# Shaping a nanobody against an OB-fold protein

The target is an OB-fold nucleic acid binding domain-containing protein from Pseudomonadota, possibly a single domain of it.

Target sequence: MVPSLAHHANSAYDREKSISVSGTVTRWQFINPHAGIWLSVTDEAGNTQEWAGEFQSIQDLYRFFQWNKDTFQPGDEVTLIGSPDRRPGHYSLWTSRVVFADGSEVDVRNTPE

Starting nanobody (VHH): QVQLQESGGGLVQAGGSLRLSCAKSGRTAGINAMGWFRQAPGKEREFVAAIRLYDGSTNYADSVKGRFTILRDKGMNTAYLQMNSLEPEDTAVYYCAATRSTSPGEENFKFWGQGTQVTVSS

The two are predicted to dock like this:
């Protein structure tokens, strides 16, 4: 893992909380310093809210999980688990785990040892 | 949309060797481990071996440990199963499998090949 990098990426995120956000991918950005995924999340009333998930560097995602620019595409169904943004009205999280539509779970918080 | 293609199966005499290959293609981004399972007639499919693609670490069923070796190519698109000292009990259909999950357990292998027959004659 690169825990020292978390201090500059995570000042906005509440590390004591963990939330789960499920939705349809609208954008996947595989670019340093942090990859990003955007989801359209629909509530029971049919209202939609865009959520953003932030990840670590693309080098780590590629090396340890074999991710690249094609890992997600618009229309994919995913669940993100992670620490939410502290700021009211900000729908984003620092992503610790992703659940793919096929049920595969990837824990991206730490590099495997 | 992930496809796995096995090759290298066949008939071999007891004590002999075979090498199976499995190539992945399609939307393979995020596949981080590949493995082999086998199913003999009338038996449940069982785990044989797996390899994690990023570091090459391996895991084997006790029944094949010391005789079988799982390998990957440097491009990480192909896994191999080198099978030495084959016994008639190794006769089975061998399936390649792949996962992008970091969770343990063979239920996490979501992608499967069609299988290749290995027959070991006495």
């Amino acid at each position: 893992m690169v825990p020292s990098l978390a201090h500059h990426a995570n000042s906005a995120y509440d590390r004591e909380k963990s939330i789960s956000v499920s939705g349809t991918v609208t954008r996947w950005q595989f670019i340093n310093p942090h990859a990003g995924i955007w989801l359209s999340v629909t509530d029971e009333a049919g209202n939609t809210q865009e959520w953003a998930g932030e990840f670590q560097s693309i080098q780590d995602l590629y090396r340890f999980f074999q991710w690249n620019k094609d890992t997600f595409q618009p229309g994919d169904e995913v669940t993100l688990i992670g620490s939410p943004d502290r700021r009211p009205g900000h729908y984003s999280l620092w992503t610790s785990r992703v659940v793919f539509a096929d049920g595969s779970e990837v824990d991206v918080r730490n590099t495997p040892e | 949309q992930v496809q796995l293609q096995e090759s290298g199966g066949g008939l071999v005499q007891a004590g002999g060797s075979l090498r199976l290959s499995c190539a992945k293609s399609g939307r393979t981004a995020g596949i981080n481990a590949m493995g082999w399972f086998r199913q003999a007639p009338g038996k449940e499919r069982e785990f044989v071996a797996a390899i994690r693609l990023y570091d090459g670490s391996t895991n084997y069923a006790d029944s094949v440990k010391g005789r079988f070796t799982i390998l990957r190519d440097k491009g990480m698109n192909t896994a191999y199963l080198q099978m030495n000292s084959l016994e008639p009990e190794d006769t089975a259909v061998y399936y390649c499998a792949a996962t992008r999950s970091t969770s343990p357990g063979e239920e996490n292998f979501k992608f499967w090949g069609q299988g290749t027959q290995v027959t070991v004659s006495s």

The site spans two stretches of the target. One runs from helical Y62 to F65 through a loop to strand residue D76, and the other, mostly strand, runs from F100 to N110. Numbering is sequential along each chain, not by an antibody scheme.

All structures and binding effects here are computed; none is measured. Each design makes one swap in the incumbent, the best binder so far, and a swap carries forward only when its design becomes the incumbent.

## The target helix and adjoining loop

The first design is Y54->V in CDR2, where tyrosine rests against target R63, F64 and P112. For this variant, the predicted strength of binding shrinks. Valine only grazes target R63 and Q66, so in this background it apparently finds nothing to replace the ring's contacts.

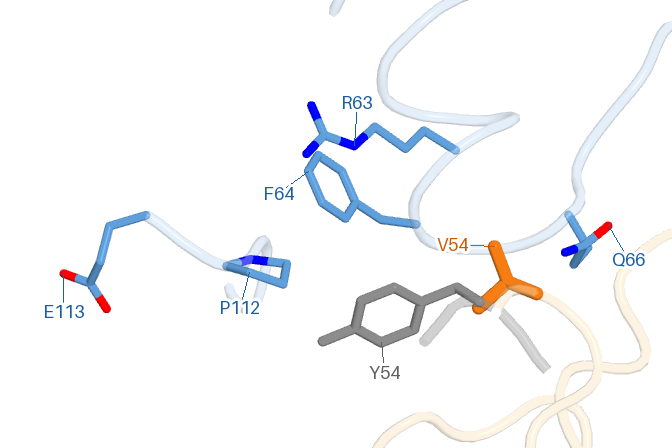
Y54->V beside target R63, F64, Q66 and P112, with the old side chain gray, the new one orange and target residues blue. Here and below, any dashes link polar atoms that lie close in one sampled model; a bond that most other predictions lack is treated as absent in the text.

G30->Q changes a CDR1 glycine whose backbone hydrogen-bonds to that of target Q66. After the swap, the computed affinity is far lower. The binder cannot be placed reliably, and one plausible reason is that such a close backbone approach leaves no room for a side chain.

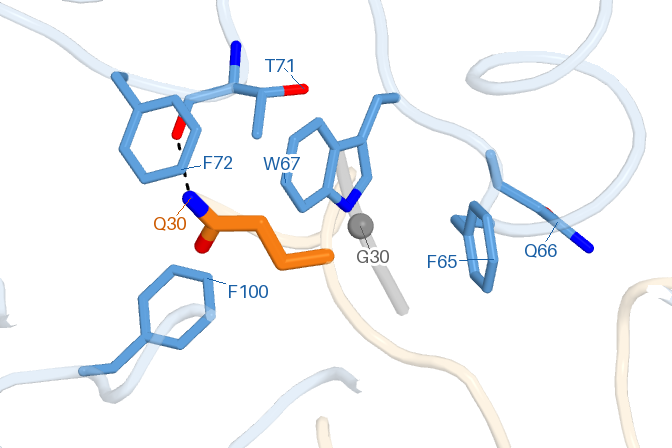
G30->Q with target F65, Q66, W67 and T71.

N32->L replaces a CDR1 asparagine lying against target F65. It is expected to improve binding, and this design becomes the incumbent. Leucine meets the same ring, which probably favors a hydrocarbon neighbor over a polar amide.

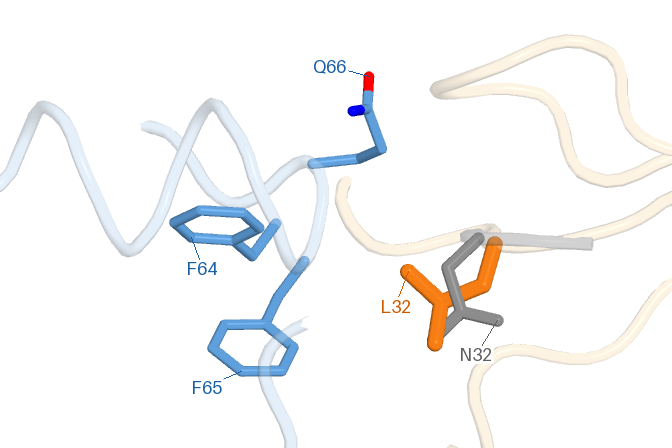
N32->L with target F64, F65 and Q66.

## The target strands and the loop around T71

S101->N alters a CDR3 serine that hydrogen-bonds to the backbone of target E105. In silico, it should lower affinity sharply. Asparagine keeps that bond, and binder L32 reaches target Q66, but binder T102 loses its hold on target E105, V106 and D107. The amide may disturb how the loop lies along the strand.

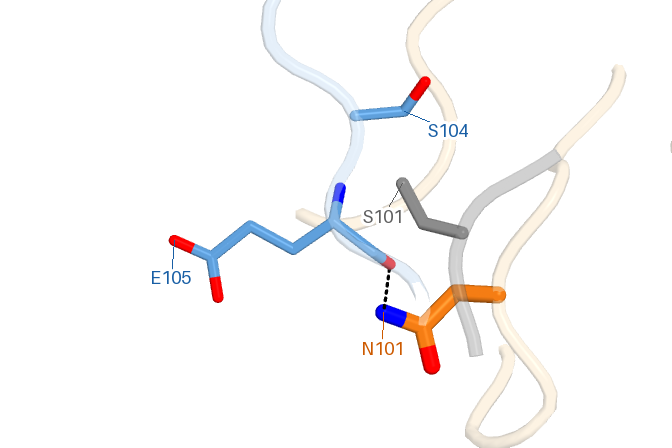
S101->N with target S104 and E105.

A29->G removes the methyl group of a CDR1 alanine that only brushes target Q66, N68, D70 and T71. The modelled strength of binding grows, giving a new incumbent with both L32 and G29. Glycine itself touches little, but binder R27 gains hydrogen bonds to target Q73 and the D70 backbone. Extra backbone freedom may let the arginine settle more closely.

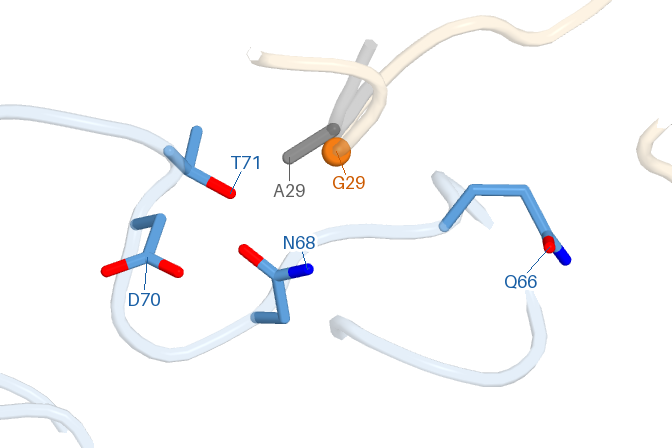
A29->G with target Q66, N68, D70 and T71.

T102->L replaces a CDR3 threonine that contacts target F65 and V106, pairs backbone to backbone with E105, and hydrogen-bonds to the D107 backbone. Afterward, the predicted affinity is much lower. Leucine trades all of these for contact with target P112, and binder S101 loses its bond to target E105. Despite some new contacts elsewhere, the larger, nonpolar side chain seems incompatible with the strand pairing.

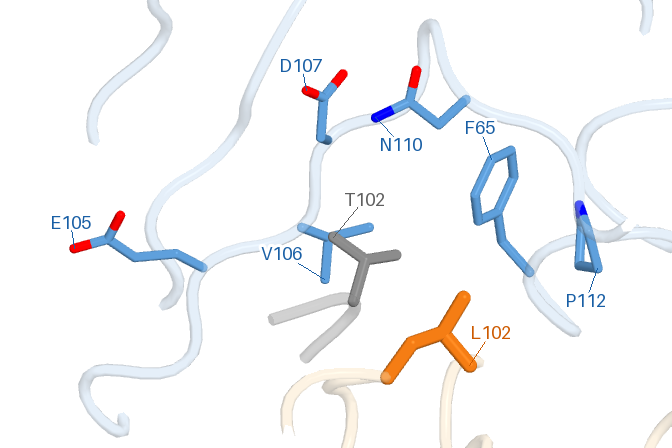
T102->L with target F65, E105, V106, D107 and P112.

S101->N returns, now alongside binder G29, with the serine still bonded to the target E105 backbone. It is expected to weaken binding greatly. This time asparagine lies against target S104 and E105 without the hydrogen bond. Both asparagine designs lose bonds to this strand, though different ones, so the mechanism is uncertain.

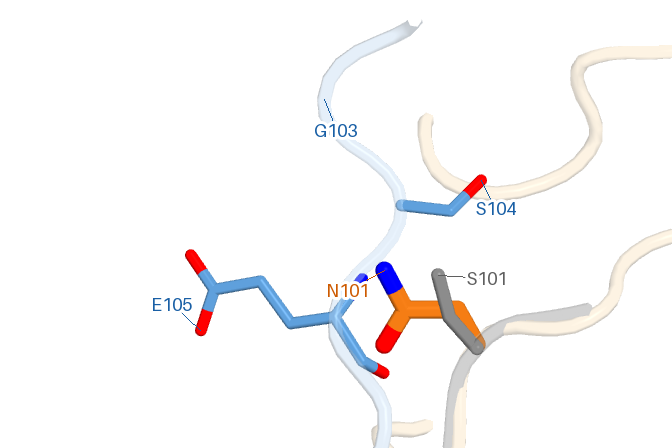
S101->N with target G103, S104 and E105.

R27->P changes a CDR1 arginine that forms a salt bridge with target D76, leans on Q73, and hydrogen-bonds to Q73 and the backbones of D70 and T71. In silico, affinity should fall steeply. Proline makes no lasting target contact, as might be expected of a residue with neither charge nor a hydrogen-bond donor.

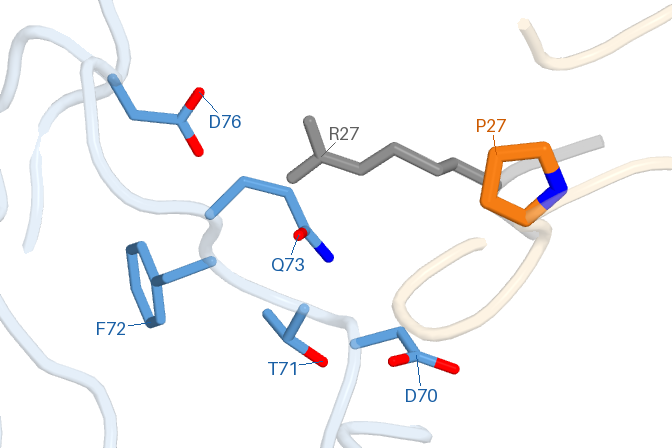
R27->P with target D70, T71, Q73 and D76.

T102->S trims a methyl group from the threonine that touches target F65 and V106 and bonds to E105 and D107. For this variant, the computed strength of binding shrinks. Serine retains the strand contacts but loses target F65, while binder Y54 loses a bond to target R63 and binder R100 leaves target S104. Probably the hydroxyl serves the strand and the methyl serves the aromatic ring.

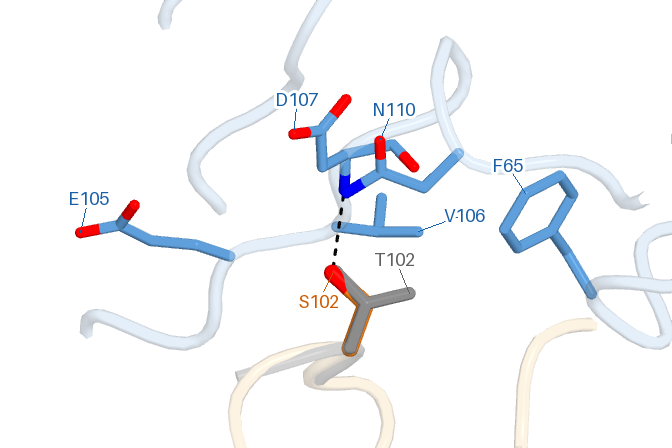
T102->S with target F65, E105, V106 and D107.

S101->E puts an acid in place of the serine bonded to the target E105 backbone. After the swap, the predicted affinity is about the same, and the incumbent stays. Glutamate keeps the bond and adds contact with target S104 and E105. Gains and losses elsewhere may cancel: binder Y54 reaches target Y62 and Q66, for instance, while binder T102 leaves target F65.

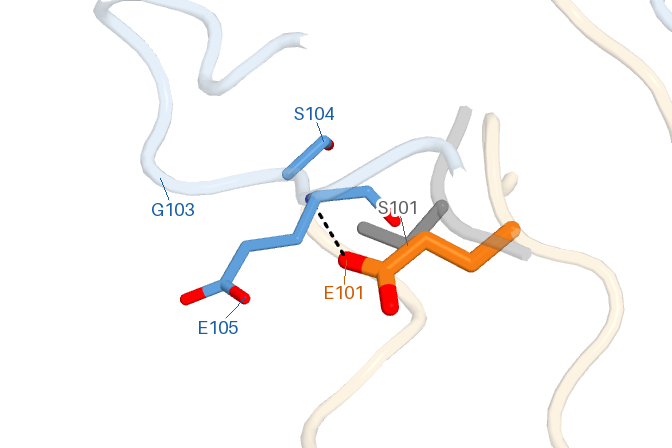
S101->E with target G103, S104 and E105.

R27->I exchanges the arginine that engages target D70, T71, Q73 and D76 for a branched hydrocarbon. It is expected to weaken binding severely. No dependable bound arrangement emerges, plausibly because isoleucine can supply neither the salt bridge nor the side-chain hydrogen bonds.

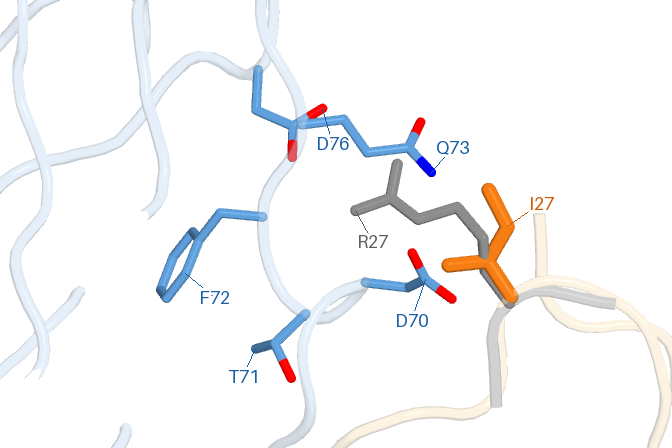
R27->I laid onto the earlier design's pose, with target D70, T71, Q73 and D76.

## Across the three binding loops

D55->N neutralizes a CDR2 aspartate that has no stable partner on the target. In silico, it should leave affinity essentially unchanged, and the incumbent stands. Asparagine finds no partner either, suggesting that this charge matters little. Hydrogen bonds from binder R27 to target Q73 and from binder Y54 to target R63 disappear at no evident cost.

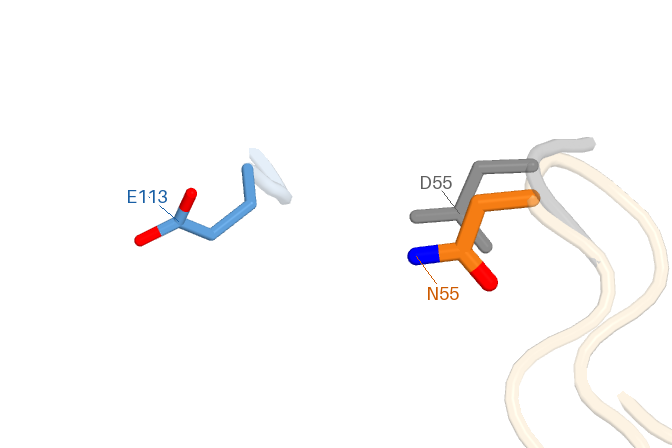
D55->N with target E113.

R100->H replaces a CDR3 arginine that lies against target F100 and S104 and forms a salt bridge with target D102. The predicted strength of binding shrinks drastically. Histidine keeps only the contact with target F100, and is likely too short and too seldom charged to pair with the aspartate.

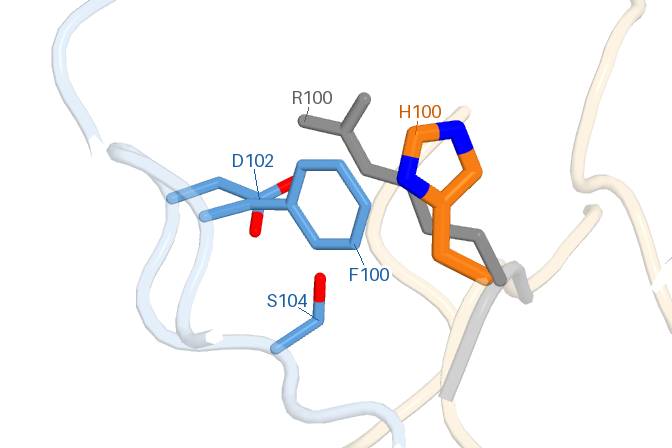
Binder R100->H with target F100, D102 and S104.

L32->N restores the starting residue where leucine sits against target F65. After this reversal, the modelled affinity is lower. Asparagine merely skims target F64, F65 and Q66, and binder R27, Y54 and S101 each lose a hydrogen bond. Both directions of the swap thus suggest that a nonpolar side chain suits this spot.

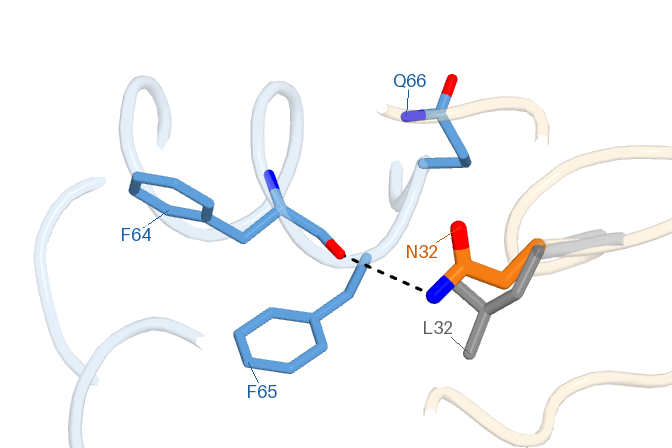
L32->N with target F64, F65 and Q66.

S101->H brings a ring to the position where serine bonds to the target E105 backbone. It is expected to weaken binding. Histidine preserves the bond and adds contact with target S104 and E105, much as glutamate does, so the contacts do not explain the decline.

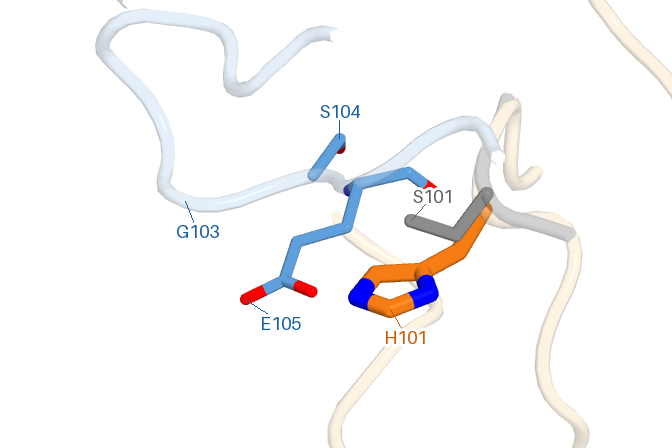
S101->H with target G103, S104 and E105.

R100->F substitutes an aromatic ring for the arginine that touches target F100 and S104 and pairs with target D102. In silico, it should lower affinity by a wide margin. The binder's placement becomes uncertain. Together with histidine, this suggests that a ring cannot stand in for arginine's reach and charge, even beside a target phenylalanine.

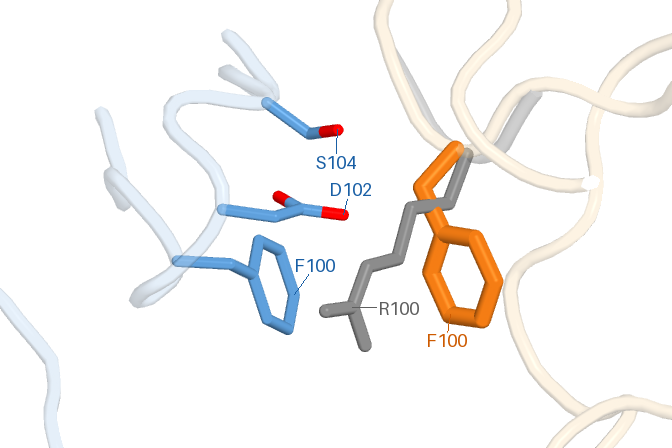
Binder R100->F with target F100, D102 and S104.

Y54->V is now made in the incumbent carrying G29 and L32, where tyrosine touches and hydrogen-bonds to target R63. The computed strength of binding grows, and this design becomes the incumbent. Valine settles against target Q66, which it only grazes in the first design. The CDR1 swaps may seat the binder so that a compact side chain fits here, which would explain why one swap has opposite predicted effects in two backgrounds.

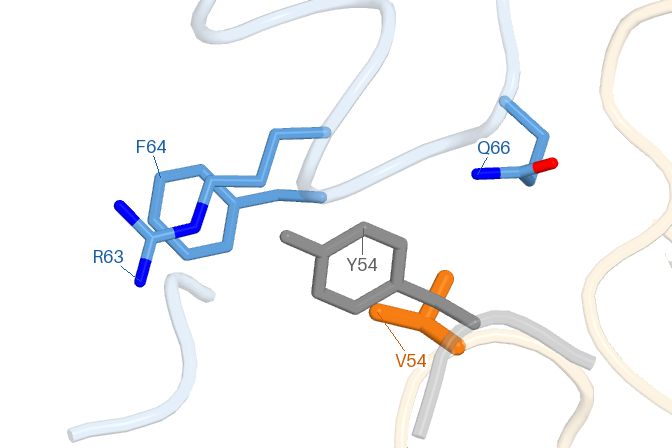
Y54->V with target R63, F64 and Q66.

G30->L adds a hydrophobic side chain to the glycine paired with the backbone of target Q66. After the swap, the predicted affinity is far lower. Leucine reaches target T71 and F100, but the backbone bond is gone. As with glutamine, bulk probably prevents the close approach.

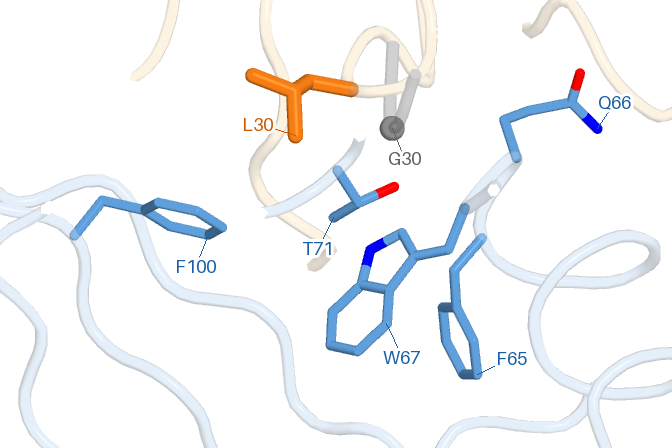
G30->L with target Q66, W67, T71 and F100.

R27->S puts a small polar residue where arginine engages target D70, T71, Q73 and D76. It is expected to weaken binding greatly. Serine holds no steady contact, and an added bond from binder T102 to the target E105 backbone does not compensate. Polarity without length and charge appears insufficient.

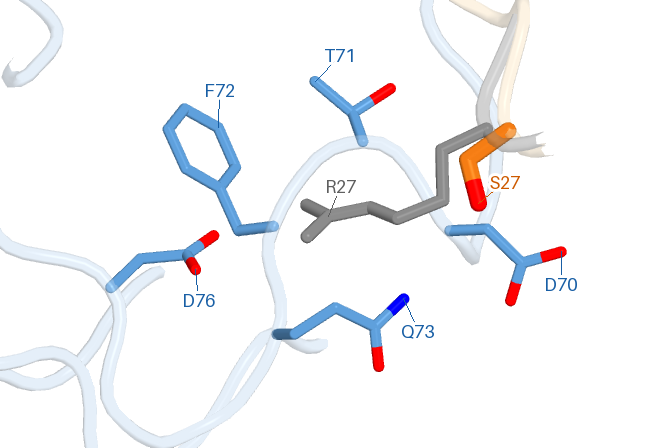
R27->S with target D70, T71, Q73 and D76.

## The whole interface

The best design is A29->G + N32->L + Y54->V. It is predicted to bind far better than the starting nanobody, and its interface is modelled with confidence.

Final sequence: QVQLQESGGGLVQAGGSLRLSCAKSGRTGGILAMGWFRQAPGKEREFVAAIRLVDGSTNYADSVKGRFTILRDKGMNTAYLQMNSLEPEDTAVYYCAATRSTSPGEENFKFWGQGTQVTVSS

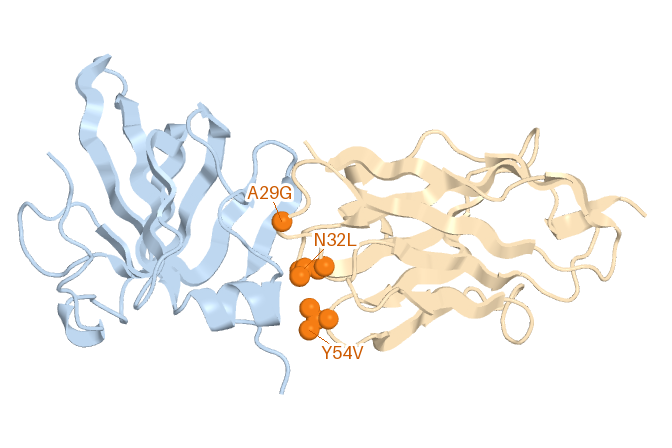
The final complex, with the target pale blue, the binder pale orange and side chains that differ from the start as orange spheres.

The predictions favor a binder with two arginine anchors, R27 at target D76 and its neighboring loop, and R100 at target D102. They also favor small residues where the binder meets the target's backbone: G30 against target Q66, and S101 and T102 along the target strand from E105 to D107. Threonine appears to supply both a hydroxyl for that strand and a methyl for target F65, which also prefers nonpolar leucine at binder position 32. Flexible glycine is favored at binder position 29, and valine at 54 is favored in the background with G29 and L32.

The changes to avoid in the binder, on these predictions, are replacing either arginine, adding bulk at 30 or 102, trimming 102 to serine, and returning an amide to 32. Position 101 tolerates glutamate without gain, but disfavors histidine and especially asparagine.